How can a small helical binder grip a surface where greasy side chains sit among many charged ones? It has to cover the nonpolar patches without burying a charge that lacks a partner. Here that surface belongs to a ribosome-associated protein from Cellvibrionales. All structures and binding effects are computed predictions, with no experimental measurements behind them.

Target sequence: MLEKPSKTSVKNEMRRLRDLGKTLISLTDGTLKKINLPDHIYVSIQLAKKMSSDEAKRRQISFLGKQLRDMEDSDVLRIIKRISSAHGRPNYKLNEVYSWQKKLLLGDINALEEFVTQYPNTDRQKLKNLQRAVFRTRNECNKPKAKKKLFEYITHLVVESSIHS

Starting binder, with 64 residues and three helices: SDSDDSSLSLKQSLGFAMLNAAKDAADAEESGSSELEEIIAELFEMYSPREVISHAIDGLRALV

Computed backbone of the complex, before any changes:
Amino acid sequence: MLEKPSKTSVKNEMRRLRDLGKTLISLTDGTLKKINLPDHIYVSIQLAKKMSSDEAKRRQISFLGKQLRDMEDSDVLRIIKRISSAHGRPNYKLNEVYSWQKKLLLGDINALEEFVTQYPNTDRQKLKNLQRAVFRTRNECNKPKAKKKLFEYITHLVVESSIHS
Amino acid sequence: SDSDDSSLSLKQSLGFAMLNAAKDAADAEESGSSELEEIIAELFEMYSPREVISHAIDGLRALV
């Protein structure tokens, strides 16, 4: 049985799509041409850029958000990728984060100590509790949630460390 | 903290991970890299496509 989306979840999704629309409107025409947007999206952005009335611009941004919602998820991701590429490389280590999660979940007895040694800001007890939560989860529906919490904590520590390098 | 969007460092970390997942998915489709496909498949097991888009937008706003 499919889970019903909440009013808050739908509202947050539309707000984020409007935020993407605002980002597109803030880009220079040179950058927008490099993104190779569908024509109807490009026209909507140019109309919003020309509007002087705050109320008119808000309505155009809302319309742009709906246009982005109606696109396939892969096409929206491609747009986001192209904007990101125009502004530089993200500072992240996804394969390193995944490698650490894999080591911790395979029961490597030394993996926790190795992680804490490399990332000294780690709360050892929190990491141990997150690891245990994955092993203790008997419900297959809840195991992805436990993996997600562990992944997010490791990501936070790895990315925090890279800011100082 | 971990529980809402007020934690800028965690939000940025997840956002950057999702931006690279989107890039890697597009590159894997063209190049056929199986290692990256495995990493992306694990990520999409933990997050729905709509969650990936939402986090990627958050990361993008921190970049722009």

Every edit is to the binder, and each mutant is compared with the parent sequence, the best design so far.

Binder S3, early in helix 1, has no steady hold on the target. True or false: S3→E changes predicted binding very little. True. The glutamate finds no partner either, and the parent sequence stays.

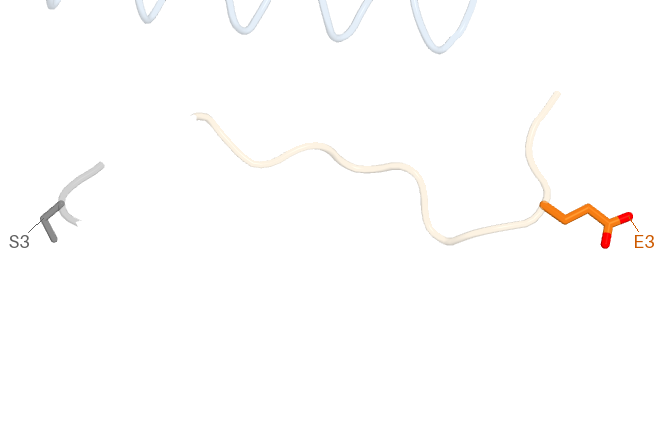
S3→E, with the old binder laid onto the new pose and no target residue near enough to draw; close-ups show old side chains in gray, new ones in orange and target residues in blue. Dashes in these pictures mark polar contacts in a single prediction; the text counts only contacts that most of the models share.

Binder S54, in helix 3, rests against target R16. What is S54→L likely to do to binding? Likely enhance it. Leucine lies against target E13 and R16, probably covering their nonpolar stems better than serine can, and a backbone hydrogen bond to R16 appears. This becomes the parent sequence.

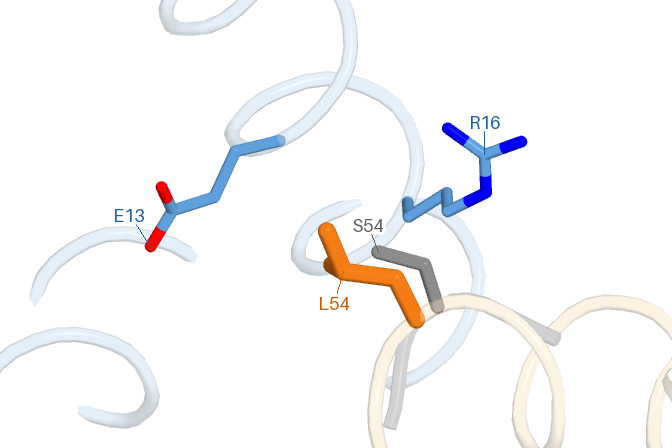
S54→L beside target E13 and R16.

Binder G15 has no stable contact, while E45 and P49 just brush target P144 and D73, respectively. Which direction does predicted affinity move with G15→Q + E45→K + P49→K? Steeply downward. No reliable bound pose emerges, so the cause is unclear. The edits are dropped.

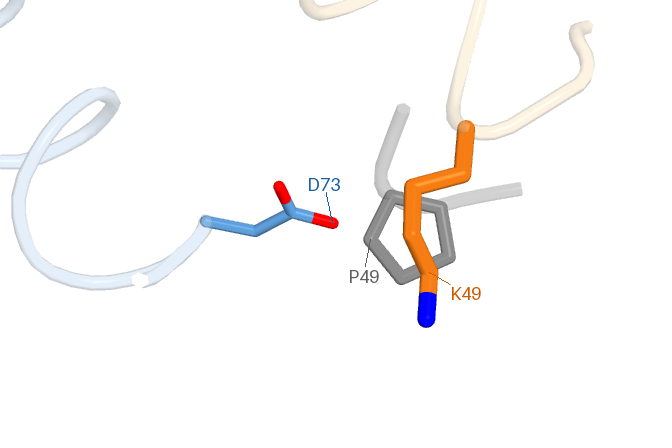
P49→K near target D73, with the mutant laid onto the earlier pose.

Binder R61, in helix 3, forms a salt bridge with target D19. Characterise the predicted effect of R61→E on binding. Roughly neutral. Glutamate still touches D19 despite their like charges, suggesting that the bridge contributes little. The parent sequence keeps R61.

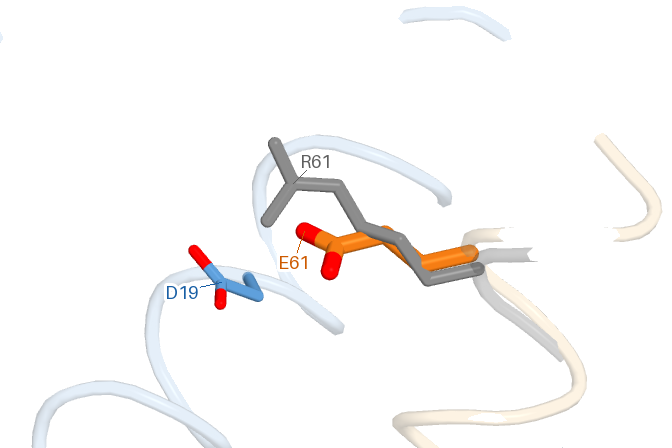
R61→E beside target D19.

In helix 1, binder F16 contacts target Y92 and V159, and A21 grazes target L94. True or false: F16→Y + A21→L changes predicted binding very little. False; it deteriorates. Leucine settles against L94, while tyrosine leaves Y92 and touches target V159 and I163. Losing the aromatic neighbour may matter, but the edits cannot be separated. Neither is kept.

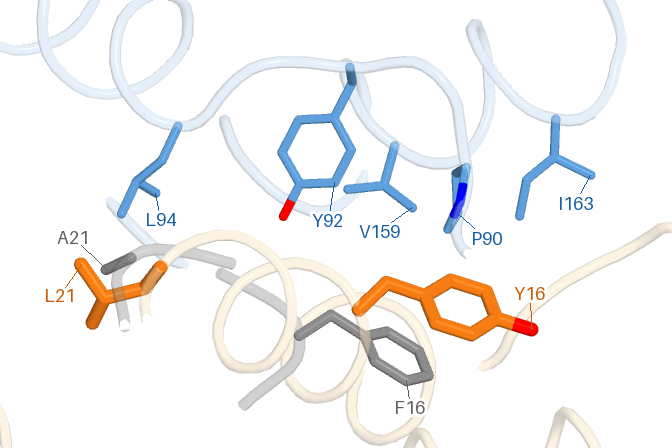
F16→Y + A21→L among target P90, Y92, L94, V159 and I163.

Binder K11 sits near the similarly charged target R15 and R16, L14 leans on target E152, and R61 pairs with target D19. What is K11→Q + L14→N + R61→N likely to do to binding? Likely diminish it greatly. The mutant has no dependable pose and is discarded. Since position 61 tolerates glutamate, losing the nonpolar L14 is a plausible, unproven cause.

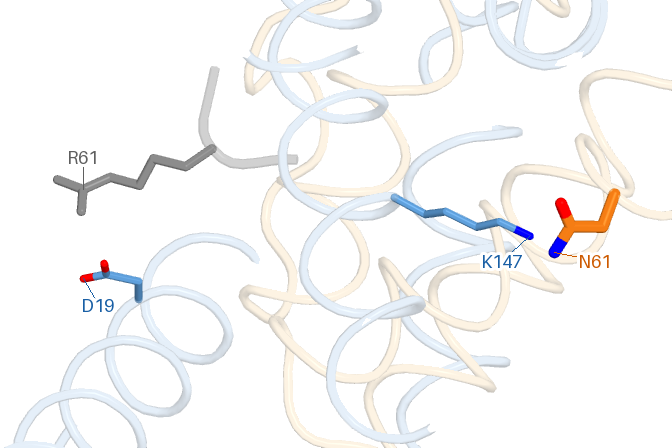
R61→N with target D19 and K147, the mutant laid onto the earlier pose.

Binder L19 touches target S84, M46 touches target K147 and F151, and I57 touches target R16 and L20. Which direction does predicted affinity move with L19→N + M46→Q + I57→E? Far downward. No trustworthy pose remains. Making nonpolar contacts polar in every helix probably undermines the interface or the fold. The parent sequence stands.

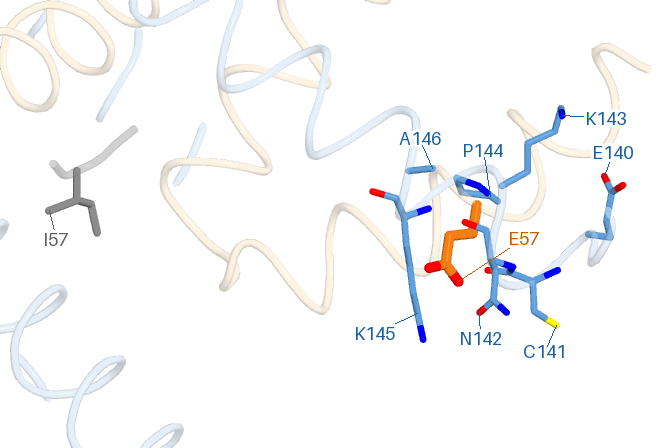
I57→E with target E140 through A146, the mutant laid onto the earlier pose.

Binder Q12 has no lasting contact, A17 skims target T155, and I39 lies against target L94, N95 and Y98. Characterise the predicted effect of Q12→R + A17→V + I39→M. Strongly favourable. Valine reaches target L94, F151 and T155, methionine keeps isoleucine's partners, and arginine only brushes target I163. Better filling of a nonpolar patch is a reasonable inference, though no edit is isolated. All three enter the parent sequence.

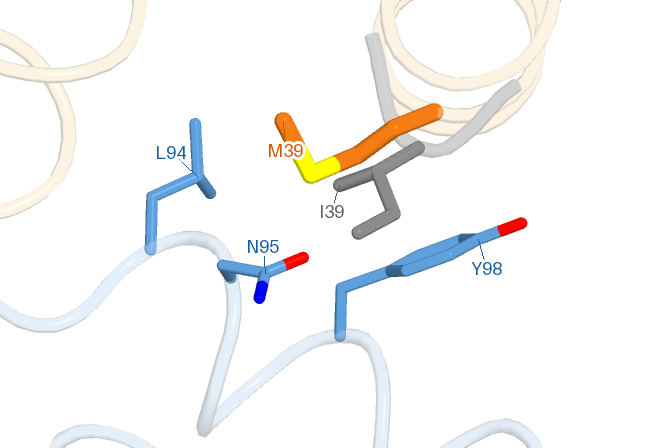
I39→M beside target L94, N95 and Y98.

Binder L14 meets target F151 and E152, K23 meets target K81, and A56 meets target I80. True or false: L14→M + K23→R + A56→G changes predicted binding very little. False; it deteriorates. Methionine adds target T155 and arginine stays on K81, but glycine loses I80. That gap, or glycine's tendency to loosen helices, may be responsible. The mutant is set aside.

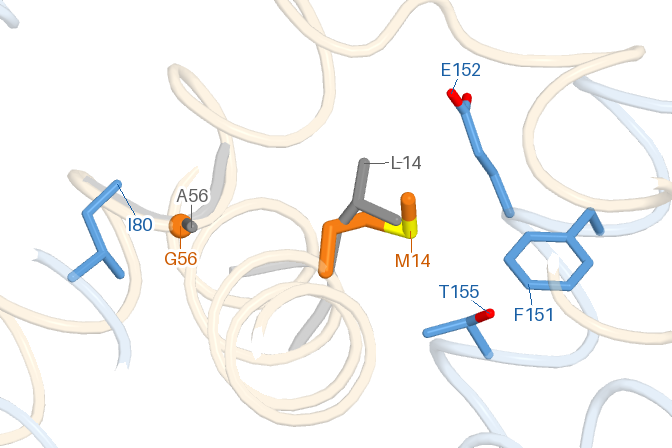
L14→M + A56→G near target I80, F151, E152 and T155.

Binder E38 forms a salt bridge with target K102, L54 covers target E13 and R16, and I57 contacts target R16, L17 and L20. What is E38→D + L54→M + I57→V likely to do to binding? Likely diminish it. Methionine picks up target L17, but valine loses it and aspartate gives up the bridge. The shortened side chains may simply lack reach. The parent sequence is unchanged.

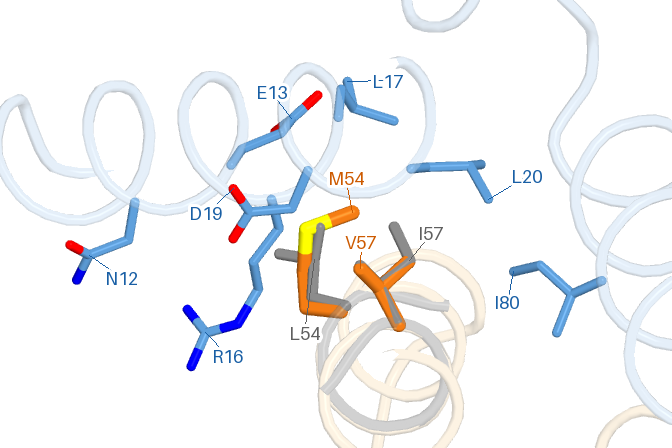
I57→V + L54→M with target residues including E13, R16, L17 and L20.

Binder N20 hydrogen-bonds to the backbone of target L94, and E42 to target Y98. Which direction does predicted affinity move with N20→E + E42→D? Upward. Aspartate keeps the Y98 bond, while glutamate bonds to the target backbone at Y92, K93 and L94. A carboxylate suits exposed backbone NH groups, which may explain the pair's gain. Both edits carry forward.

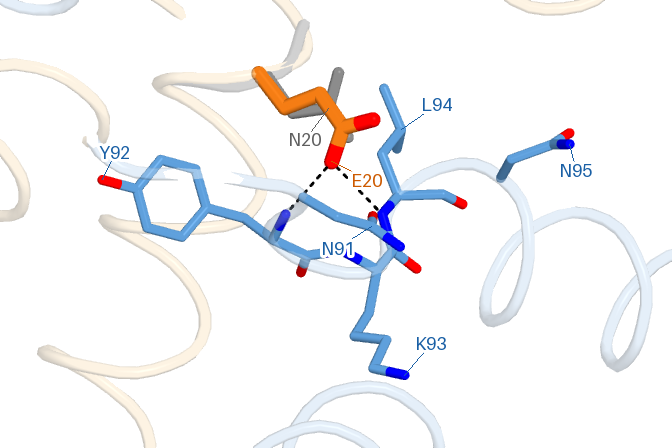
N20→E beside target N91 through N95.

Binder F16 rests on target Y92, K23 on target K81, and L54 on target E13 and R16. Characterise the predicted effect of F16→Y + K23→L + L54→R. Unfavourable. These contacts persist, and leucine adds target S84 and R89. Arginine may be repelled by R16, and both mutants containing F16→Y fare worse, but neither suspicion is tested alone. Nothing is kept.

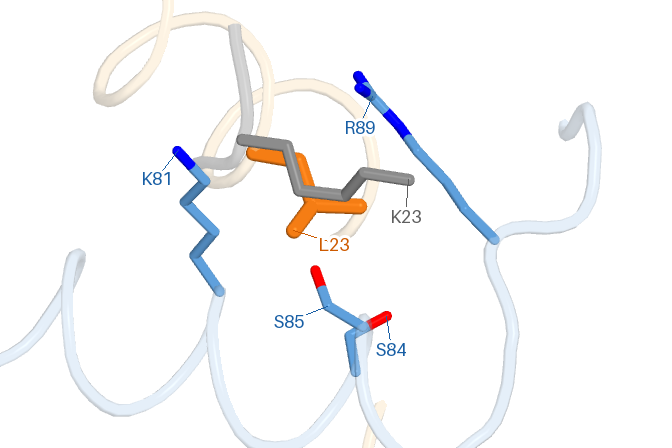
K23→L near target K81, S84, S85 and R89.

Binder K23 touches target K81. Binder Y47, in a loop, contacts target K148, F151 and E152, hydrogen-bonding to the last. True or false: K23→I + Y47→F changes predicted binding very little. True. Isoleucine adds target S84, while phenylalanine loses E152 but keeps K148 and F151. The ring seems to matter more than its hydroxyl. The parent sequence stays.

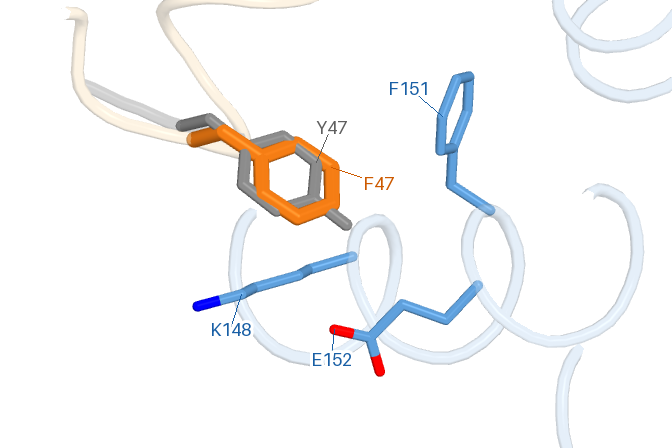
Y47→F beside target K148, F151 and E152.

Binder S3 has no steady partner, A26 grazes target K81, and the terminal V64 contacts target T23 and H87. What is S3→E + A26→V + V64→N likely to do to binding? Likely enhance it. Valine nestles against target L77, R78 and K81, asparagine only brushes H87, and glutamate remains unpartnered. Valine's added nonpolar contact is the most plausible reason, though it is not isolated. This becomes the parent sequence.

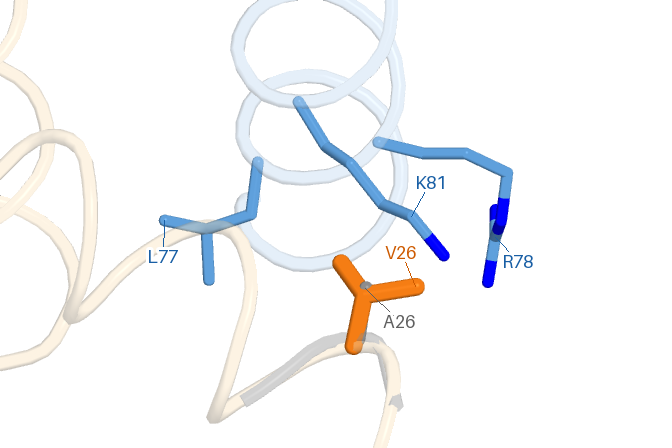
A26→V beside target L77, R78 and K81.

Binder S34, in helix 2, makes no stable contact, and Y47 still meets target K148, F151 and E152. Which direction does predicted affinity move with S34→P + Y47→F? It stays about level. Proline gains no partner, and phenylalanine again gives up only E152, supporting the idea that the hydroxyl is dispensable. Neither edit is adopted.

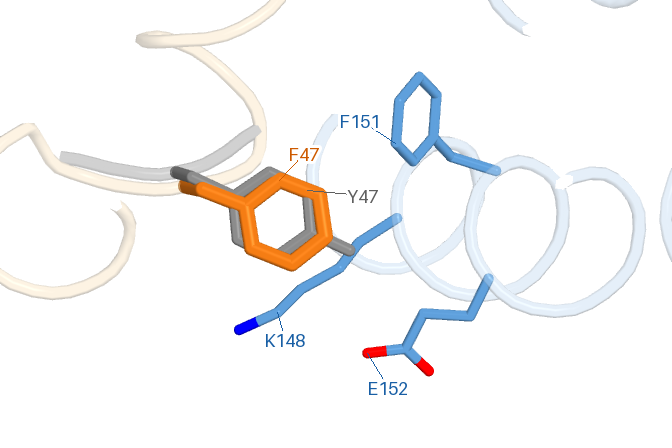
Y47→F with target K148, F151 and E152.

Binder L10 touches target E152 and H156, K23 touches target K81, and E51 forms a salt bridge with target K148. Characterise the predicted effect of L10→E + K23→I + E51→Q. Roughly neutral. Glutamate retains only H156 and glutamine loses the bridge, while isoleucine adds target S84 and P90. These changes may be minor or may cancel. The parent sequence holds.

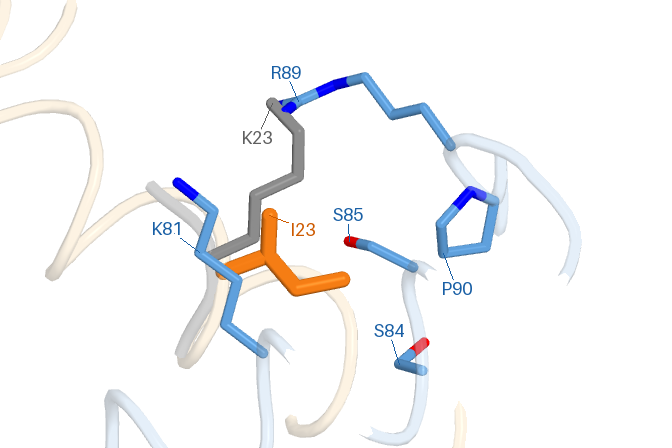
K23→I near target K81, S84, S85, R89 and P90.

The best design carries S3→E + Q12→R + A17→V + N20→E + A26→V + I39→M + E42→D + S54→L + V64→N. It is predicted to bind far better than the start, with a confidently modelled interface.

Final sequence: SDEDDSSLSLKRSLGFVMLEAAKDAVDAEESGSSELEEMIADLFEMYSPREVILHAIDGLRALN

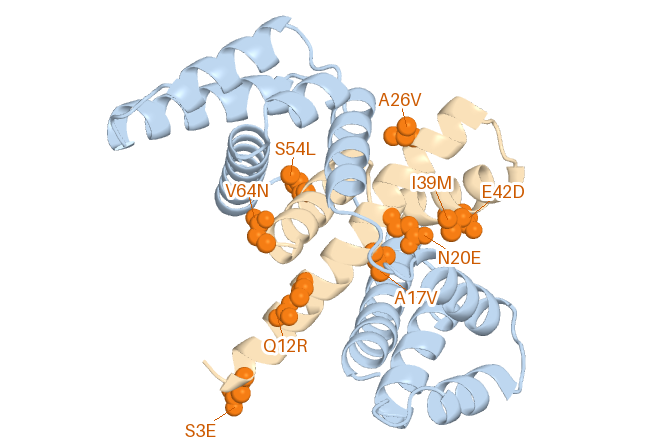
The final complex, with the target pale blue, the binder pale orange and side chains that differ from the start as orange spheres.

What does this target want from a binder? The predictions favour nonpolar side chains over two regions. Binder L14, V17, M39, L43, M46 and the ring at 47 cover the patch around target L94, Y98 and F151. Binder V26, I53, L54, A56, I57 and L60 cover the region around target R16, L20, L77 and I80. Leucine at 54 is the only gain traced to a single edit.

Among polar contacts, the predictions favour glutamate at binder position 20 facing the target backbone, alongside aspartate at 42 facing target Y98. They appear tolerant of isoleucine at binder position 23, phenylalanine at 47 and charge reversal at 61.

The less favoured choices all come from combined edits, so each remains tentative. In the binder, avoid polar replacements at 14, 19, 46 and 57, smaller side chains at 38, 56 and 57, tyrosine at 16, arginine at 54 and the combination G15→Q + E45→K + P49→K.